# A minibinder against a class II aldolase/adducin N-terminal domain-containing protein

Target sequence: MTTATPAYRVNELTPDPNVHFDEKIAQSYLKYAGMLVSRGYVQSSLGGMVIRVPHPDYPDGVAYAKPSAVSLEEMTLDDLVITDIPCGRILHGGRPTTVGHQMNREILRLRPDVNCVIHLHHDETIAFLAAGFEEIRSTSLTFSYLMQKPAHYLPASLNVEEDVGPIKTFIADTNCIIMRRHGFTVLGRNVSECYHRTNVLVSEVKRNIIVETLAGLHKTRPEYLSKEDMAWMFARGDDVVYPSVVGGQKSS

Starting binder, 66 residues: SADRLFKAAERFLNNYPQSKEFRKKFKKKLKKARKNAGDPDLIKELRKLFREGLRAYYDNYFDDDD

Predicted complex (target, then binder):
């Protein structure tokens, strides 16, 4: 058996000729990465995205991922790598993944329904919580409706990119992890849903900043949705799914 | 291995959209192959059908065609 190694290491390179690099999937990756960049959500080479696709030889599927030291902004098709889920072995490509890829793989392992994870170092999220607010509160039904589960907050002292062990304690109950002093991680059943969930989270953060600023200036009390309203909308969100370009049956 | 294929097939059925016709056909083939896991022809047929399902998913989901 191996010596005790850290949870994160440079990926084992194990090319698999039966794992083909699909240009349509890669172009979709670059499309959504470009849209995140164009919205101003991306910081340098920080953050990343994973798209899981099924494969007959890989029970957990395989993951298209951003390599380390490459930005979502500057990456090209040649930069993308494909890894397995359990171990993070490189099945296609020659570059190691980011540290955050082990977080993404653990989320995918624990959530069979999730096929896209987006992690971003988002300025306004970091700044809002650093200003002393305990949480992002709902000003609109849209967040609950599209996110379908409440956000889960992690303290700054817990970096699940480096220690994935805690993920199992909360990941079943959220599609949105708020990582204090770090950013956020958003889950989706496909890349389009994950992208739009990211947009509604960013929009809610923006509205929280505006509401708290105006209420502070005018000495009024912010009016946020109640827990009952949010719970009702989370339940209703299960009946209303963002339209997909994919034909076939909805997942449950 | 055949066990990995069966697990991958179950995950595909449970977590990805398919047409009703394909889903019915694939479930039937998976059940038959599972009962006869030592039959290489059934394993090959399941793999072929799985790849057909994957191609349809990729074409419907990732194809932003003109």
């Amino acid at each position: 058996m191996t010596t005790a190694t850290p949870a994160y290491r440079v990926n084992e390179l194990t090319p698999d000729p039966n794992v083909h690099f699909d240009e349509k999937i890669a172009q979709s990756y670059l499309k959504y990465a470009g849209m995140l960049v164009s919205r101003g959500y991306v910081q340098s080479s920080l953050g990343g995205m994973v798209i899981r696709v099924p494969h007959p030889d890989y029970p957990d599927g395989v993951a298209y991922a951003k390599p380390s030291a490459v930005s979502l902004e500057e990456m090209t098709l040649d930069d993308l790598v494909i890894t397995d889920i359990p171990c993070g072995r490189i099945l296609h490509g020659g570059r190691p993944t980011t540290v955050g890829h082990q977080m993404n793989r653990e989320i995918l392992r624990l959530r069979p329904d999730v096929n896209c994870v987006i992690h971003l170092h988002h300025d306004e999220t970091i700044a809002f919580l650093a200003a002393g607010f305990e949480e992002i509160r709902s000003t609109s039904l849209t967040f609950s409706y599209l996110m379908q589960k409440p956000a889960h907050y992690l303290p700054a002292s817990l970096n699940v990119e480096e220690d994935v062990g805690p993920i199992k304690t909360f990941i079943a109950d959220t599609n949105c992890i708020i990582m204090r002093r770090h950013g956020f991680t958003v889950l989706g059943r496909n890349v389009s849903e994950c992208y739009h969930r990211t947009n509604v989270l960013v929009s809610e953060v923006k509205r929280n900043i505006i509401v708290e600023t105006l209420a502070g200036l005018h000495k009024t009390r912010p009016e946020y949705l109640s827990k009952e309203d949010m719970a009702w909308m989370f339940a209703r969100g299960d009946d209303v799914v963002y339209p997909s370009v994919v034909g076939g049956q909805k997942s449950s | 291995s055949a066990d990995r294929l069966f697990k991958a097939a179950e995950r595909f059925l449970n977590n990805y959209p398919q047409s009703k016709e394909f889903r019915k056909k694939f479930k039937k083939k998976l059940k038959k192959a599972r009962k006869n896991a030592g039959d290489p022809d059934l394993i090959k047929e399941l793999r072929k059908l799985f790849r057909e399902g994957l191609r349809a998913y990729y074409d419907n989901y990732f194809d932003d065609d003109d």

The site centered on a target loop running from Pro54 to Asp60, contacted by the binder's first and third helices. The end of the first helix and the following loop reached target Pro112, Asp113 and Asn115, while the end of the third helix met target Lys24, Ile25, Ser28, Asn190 and Val191. All structures were modeled, so every binding effect is a prediction rather than a measurement. Each mutant was built on the running best, initially the starting binder, and compared with it.

## The central loop and the Lys24 helix

The first mutant carried glycine in place of binder Asn15, phenylalanine in place of Leu54 and glycine in place of Asp59, and it ranked far lower. The original residues had, respectively, hydrogen-bonded to the target's Asp113 backbone, rested on its Pro54 and paired with its Lys24. No reliable pose emerged, though two glycines could plausibly have loosened the helices.

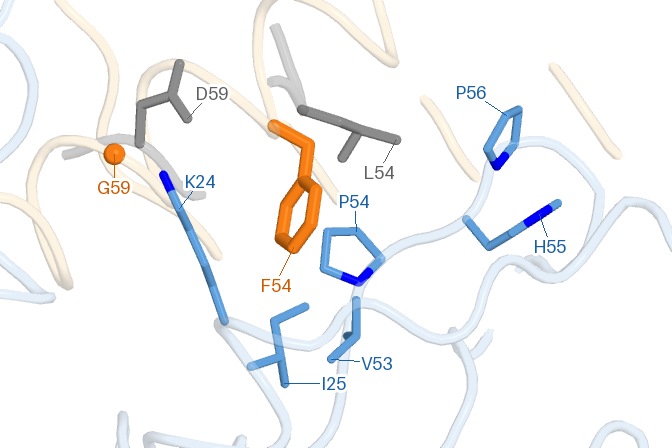
Phenylalanine in place of Leu54 and glycine in place of Asp59 near target Pro54 and Lys24, with old side chains gray, new ones orange and target residues blue. The close-ups each come from a single predicted structure, whose polar contacts are dashed; the text follows the consensus of the predictions, so the two can differ.

Methionine in place of binder Arg51, arginine in place of Phe62 and asparagine in place of Asp63 decreased predicted affinity. Met51 reached target Pro56, but Phe62's packing against target Lys24, Ile25 and Ser28 disappeared, as did Asp63's salt bridge to that lysine. Arginine probably suited this partly nonpolar, lysine-bearing patch poorly.

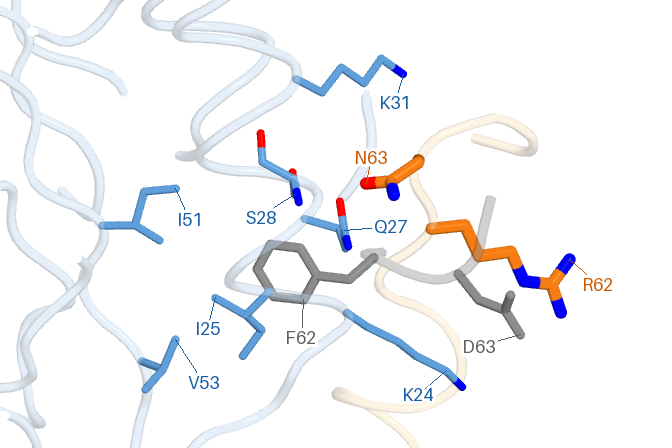
Arginine in place of Phe62 and asparagine in place of Asp63, near target Lys24, Ile25 and Ser28.

With valine in place of Arg4, threonine in place of both Gln18 and Tyr57, and tyrosine in place of Asp63, the binder ranked lower. Val4 touched target Asp57 without arginine's hydrogen bond to its backbone, and Tyr63 lay against target Lys24 without a salt bridge. Packing apparently did not repay the lost polar interactions.

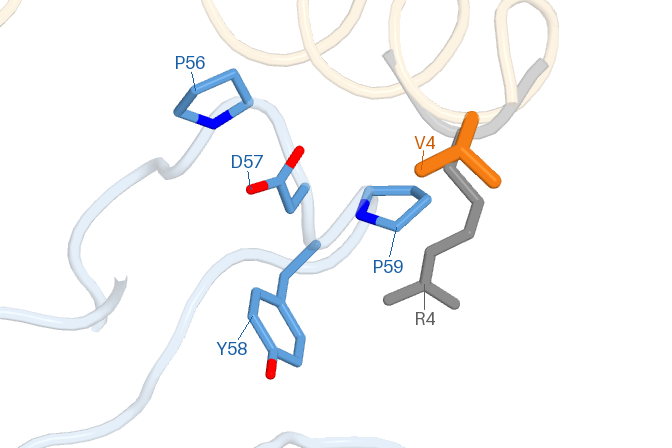
Valine in place of Arg4, beside target Asp57 and Pro59.

Tryptophan in place of binder Leu5, lysine in place of Arg47 and asparagine in place of Phe62 were predicted to destabilize the complex greatly. Lys47 preserved the salt bridge to target Asp57, but position 62 again lost its packing. Trp5 hydrogen-bonded to the backbone of target Pro56, where leucine had packed, and the binder shifted, perhaps to accommodate the larger ring.

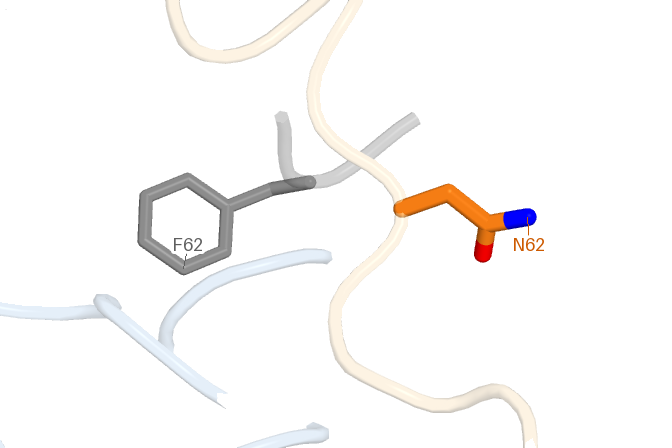
Asparagine in place of Phe62, with the old binder laid onto the new pose.

## Around target Asn115 and Pro56

Glutamine in place of binder Tyr16, leucine in place of Phe50, glutamate in place of Arg51 and aspartate in place of Asn60 sharply decreased predicted affinity. Tyr16 had lain against target Pro54 and hydrogen-bonded to Asn115, while Phe50 had covered target His55 and Pro56. Removing both rings was a likely cause, although the mutant could not be placed with confidence.

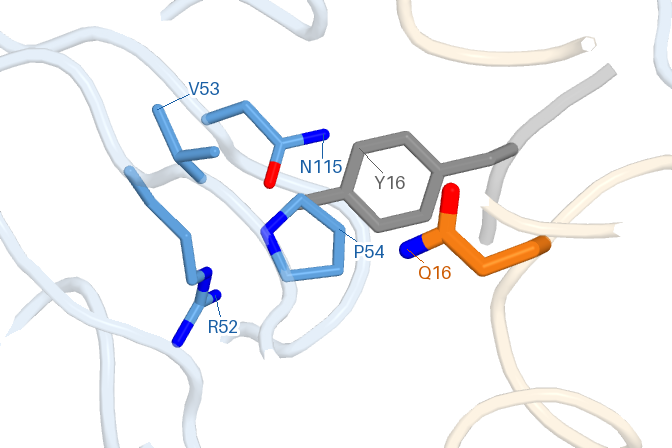
Glutamine in place of Tyr16, near target Pro54 and Asn115.

A mutant with phenylalanine in place of Tyr16, isoleucine in place of Phe50 and methionine in place of Asp63 ranked far lower. It kept a ring at position 16 but lacked the hydroxyl for target Asn115 and the charge opposite target Lys24. Its pose was too uncertain to show which loss mattered.

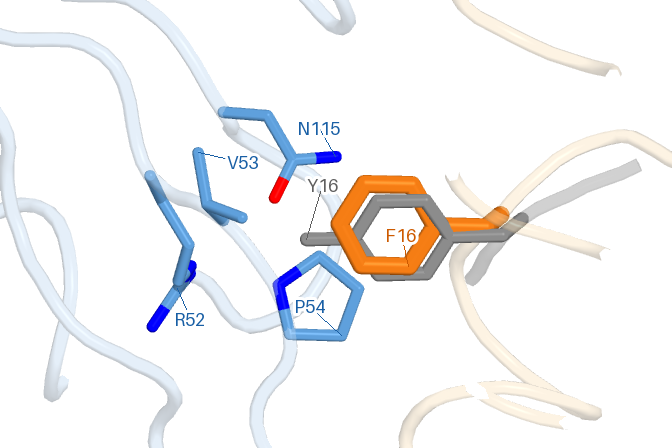
Phenylalanine in place of Tyr16, near target Arg52, Pro54 and Asn115.

Arginine in place of binder Lys7, isoleucine in place of Leu54 and asparagine in place of Asp66 greatly increased predicted affinity, and this mutant became the running best. Positions 7 and 54 still rested on target Pro59 and Pro54, respectively, and position 66 still had no lasting partner. Binder Asp65 gained a salt bridge to target Lys31, while Asp59 lost its bridge to target Lys24. Isoleucine's branching may have fitted the proline better, but the contacts did not explain so large a gain.

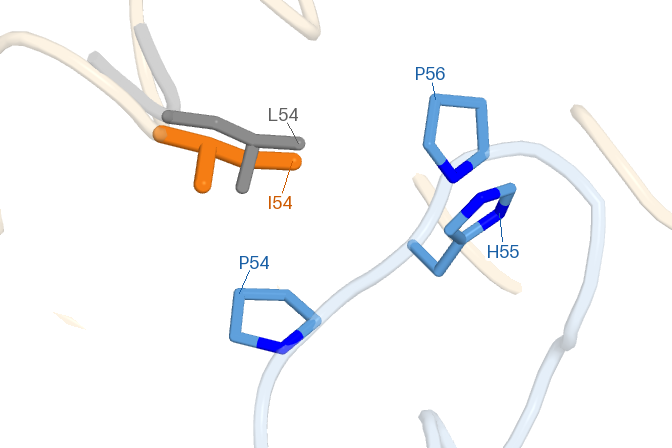
Isoleucine in place of Leu54, beside target Pro54, His55 and Pro56.

On that background, serine in place of binder Ala8, phenylalanine in place of Tyr16 and leucine in place of Phe50 were predicted to destabilize the complex severely. Ser8 added hydrogen bonds to the target's His55 and Pro56 backbone. Phe16 retained its packing but lost the hydrogen bonds to target Asn115 and the Arg52 backbone, and Leu50 no longer reached target His55. This suggested that the tyrosine hydroxyl, the broad ring at position 50, or both were important.

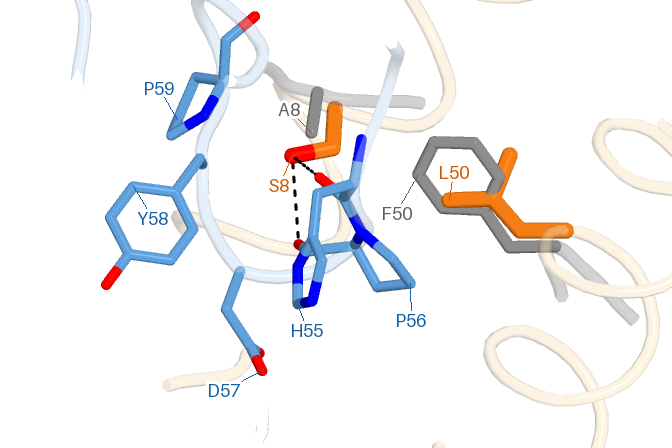
Serine in place of Ala8 and leucine in place of Phe50, around target His55 and Pro56.

Threonine in place of binder Tyr16, leucine in place of Phe50 and histidine in place of Tyr61 brought a large decrease in predicted affinity. The short Thr16 only grazed target Pro54, Leu50 held only target Pro56, and His61 gave up tyrosine's packing against target Asn190 and Val191. The binder moved, possibly because three supporting side chains had shrunk at once.

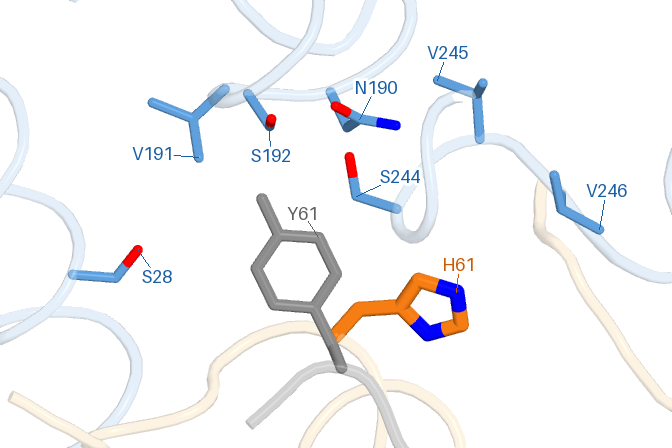
Histidine in place of Tyr61, near target Asn190, Val191, Ser244 and Val246.

## The loop backbone and the Pro112 edge

With tyrosine in place of both Arg7 and Arg51, arginine in place of Asn15 and methionine in place of Tyr58, the binder ranked lower. The new tyrosines kept the existing proline contacts, but Met58 lost touch with target Pro54. Asn15 had hydrogen-bonded to the backbone of target Pro112 and Asp113. In the shifted pose, Arg15 instead paired with target Asp60 and approached target Arg52, whose like charge may have offset that bridge.

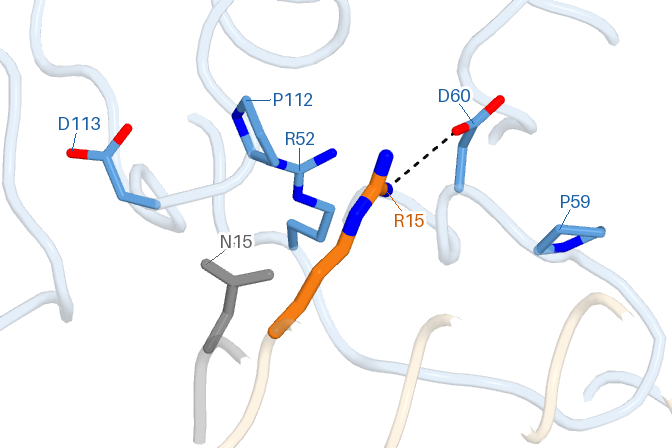
Arginine in place of Asn15, among target Arg52, Asp60, Pro112 and Asp113.

Serine in place of binder Ala8, threonine in place of Tyr58, glutamine in place of Tyr61 and proline in place of Asp64 were predicted to stabilize the complex, and all four substitutions entered the running best. Ser8 kept alanine's packing against target Pro56 and added a hydrogen bond to its backbone. Thr58 retained only target Ile25, Gln61 traded packing for a hydrogen bond to target Asn190, and Pro64 made no persistent contact.

The binder also resettled. Its Ile54 spread onto target His55 and Pro56, and its Arg11 exchanged hydrogen bonds to target Pro112 and Asn115 for a salt bridge to Asp60. No single substitution could be credited, particularly as Ser8 had also appeared in a much lower-ranking mutant.

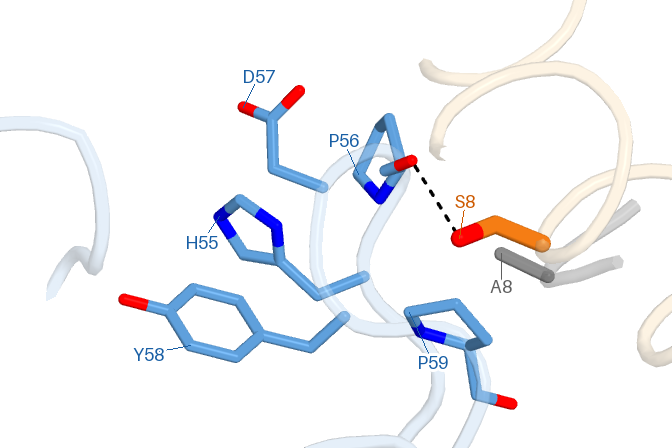
Serine in place of Ala8, beside target His55, Pro56 and Pro59.

Glutamate in place of binder Asn15, glutamine in place of Pro17 and valine in place of Phe50 decreased predicted affinity. Glu15 and Val50 still touched target Pro112 and Pro56, respectively, while position 17 traded packing against target Gln249 for a hydrogen bond to the Gly248 backbone. These contacts left the decrease largely unexplained, though valine offered less surface and glutamine less rigidity.

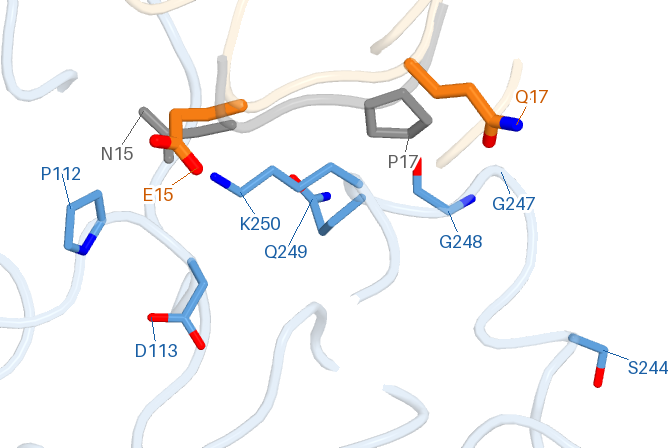
Glutamate in place of Asn15 and glutamine in place of Pro17, near target Pro112, Gly248 and Gln249.

## The flanks of the site

Lysine in place of binder Tyr16, serine in place of Pro17, asparagine in place of Ser19 and tyrosine in place of Gln61 gave a mutant that ranked far lower. Positions 16 and 17 disengaged from target Pro54, Asn115 and Gln249. The restored Tyr61 lay against target Asn190 and Val245 and bonded to the Val246 backbone, apparently too little to compensate.

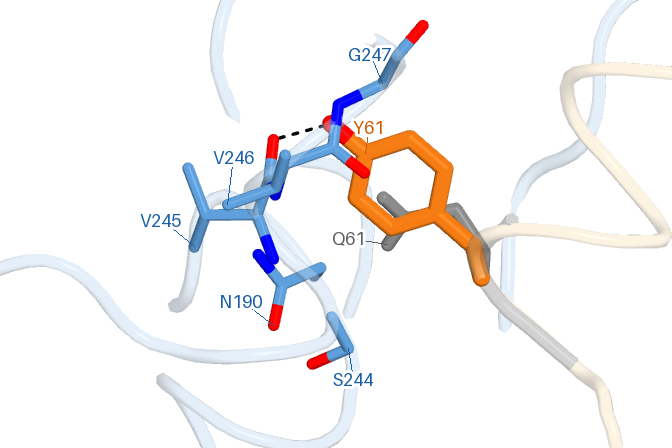
Tyrosine in place of Gln61, near target Asn190, Val245 and Val246.

With glutamate in place of binder Pro17, leucine in place of Phe62 and proline in place of Asp65, predicted affinity decreased. Phe62 had spanned target Lys24, Ile25, Ser28, Ile51 and Val53, whereas leucine, in a shifted pose, reached only the lysine and serine. Glu17 met target Gly247 instead of Gln249. Hydrophobicity without the ring's reach seemed insufficient at position 62.

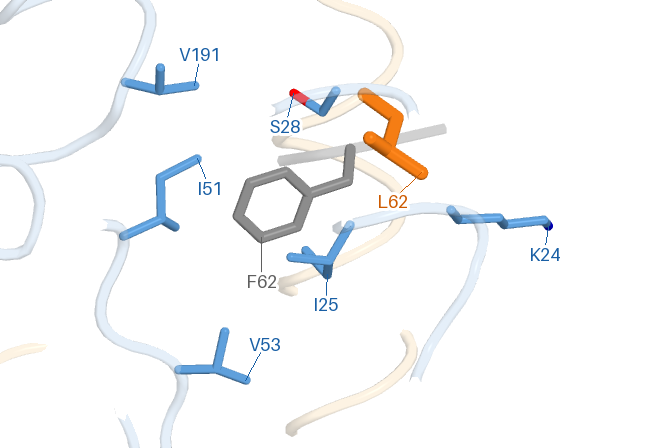
Leucine in place of Phe62, near target Lys24, Ile25, Ser28, Ile51 and Val53.

Methionine in place of both binder Ser8 and Phe62, with glutamine in place of both Asp59 and Asn66, was predicted to destabilize the complex strongly. The substitutions removed the hydroxyl bonded to target Pro56, the ring at position 62 and the charge of Asp59, which had regained its bridge to target Lys24. Asn66 had touched target Lys250. Met8 may also have crowded the central loop, but there was no dependable pose to confirm it.

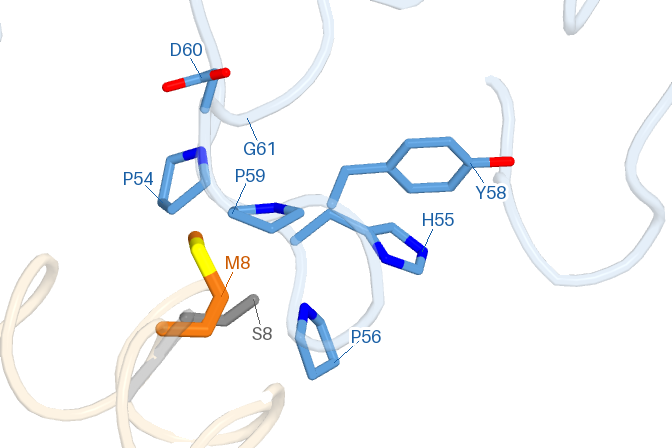
Methionine in place of Ser8, beside target His55, Pro56 and Pro59.

## The whole interface

The best design ranked far higher than the start. It carried arginine in place of Lys7, serine in place of Ala8, isoleucine in place of Leu54, threonine in place of Tyr58, glutamine in place of Tyr61, proline in place of Asp64 and asparagine in place of Asp66.

Final binder: SADRLFRSAERFLNNYPQSKEFRKKFKKKLKKARKNAGDPDLIKELRKLFREGIRAYTDNQFDPDN

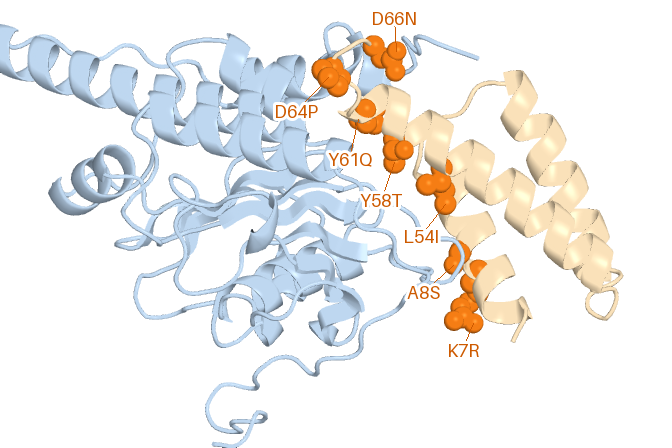
The final complex, with the target pale blue, the binder pale orange and side chains that differ from the start as orange spheres.

Because substitutions always came in groups, preferences at single positions remained inferences. The predictions most consistently favored three binder aromatics: Tyr16, with its ring on target Pro54 and its hydroxyl at Asn115; Phe50, over target Pro56; and Phe62, across the patch around target Ile25, Ile51 and Val53.

Around these, the favored binder had branched, nonpolar Ile54 against the central loop, small Ser8 bonded to that loop's backbone, compact Thr58 on target Ile25 and polar Gln61 at target Asn190. It kept neutral Asn15 and rigid Pro17, and its Arg11, Arg47 and Asp59 paired with target Asp60, Asp57 and Lys24, respectively. The predictions disfavored mutants that replaced any of the three aromatics, removed the Tyr16 hydroxyl, charged position 15 or put a long side chain at position 8, even when new contacts formed elsewhere.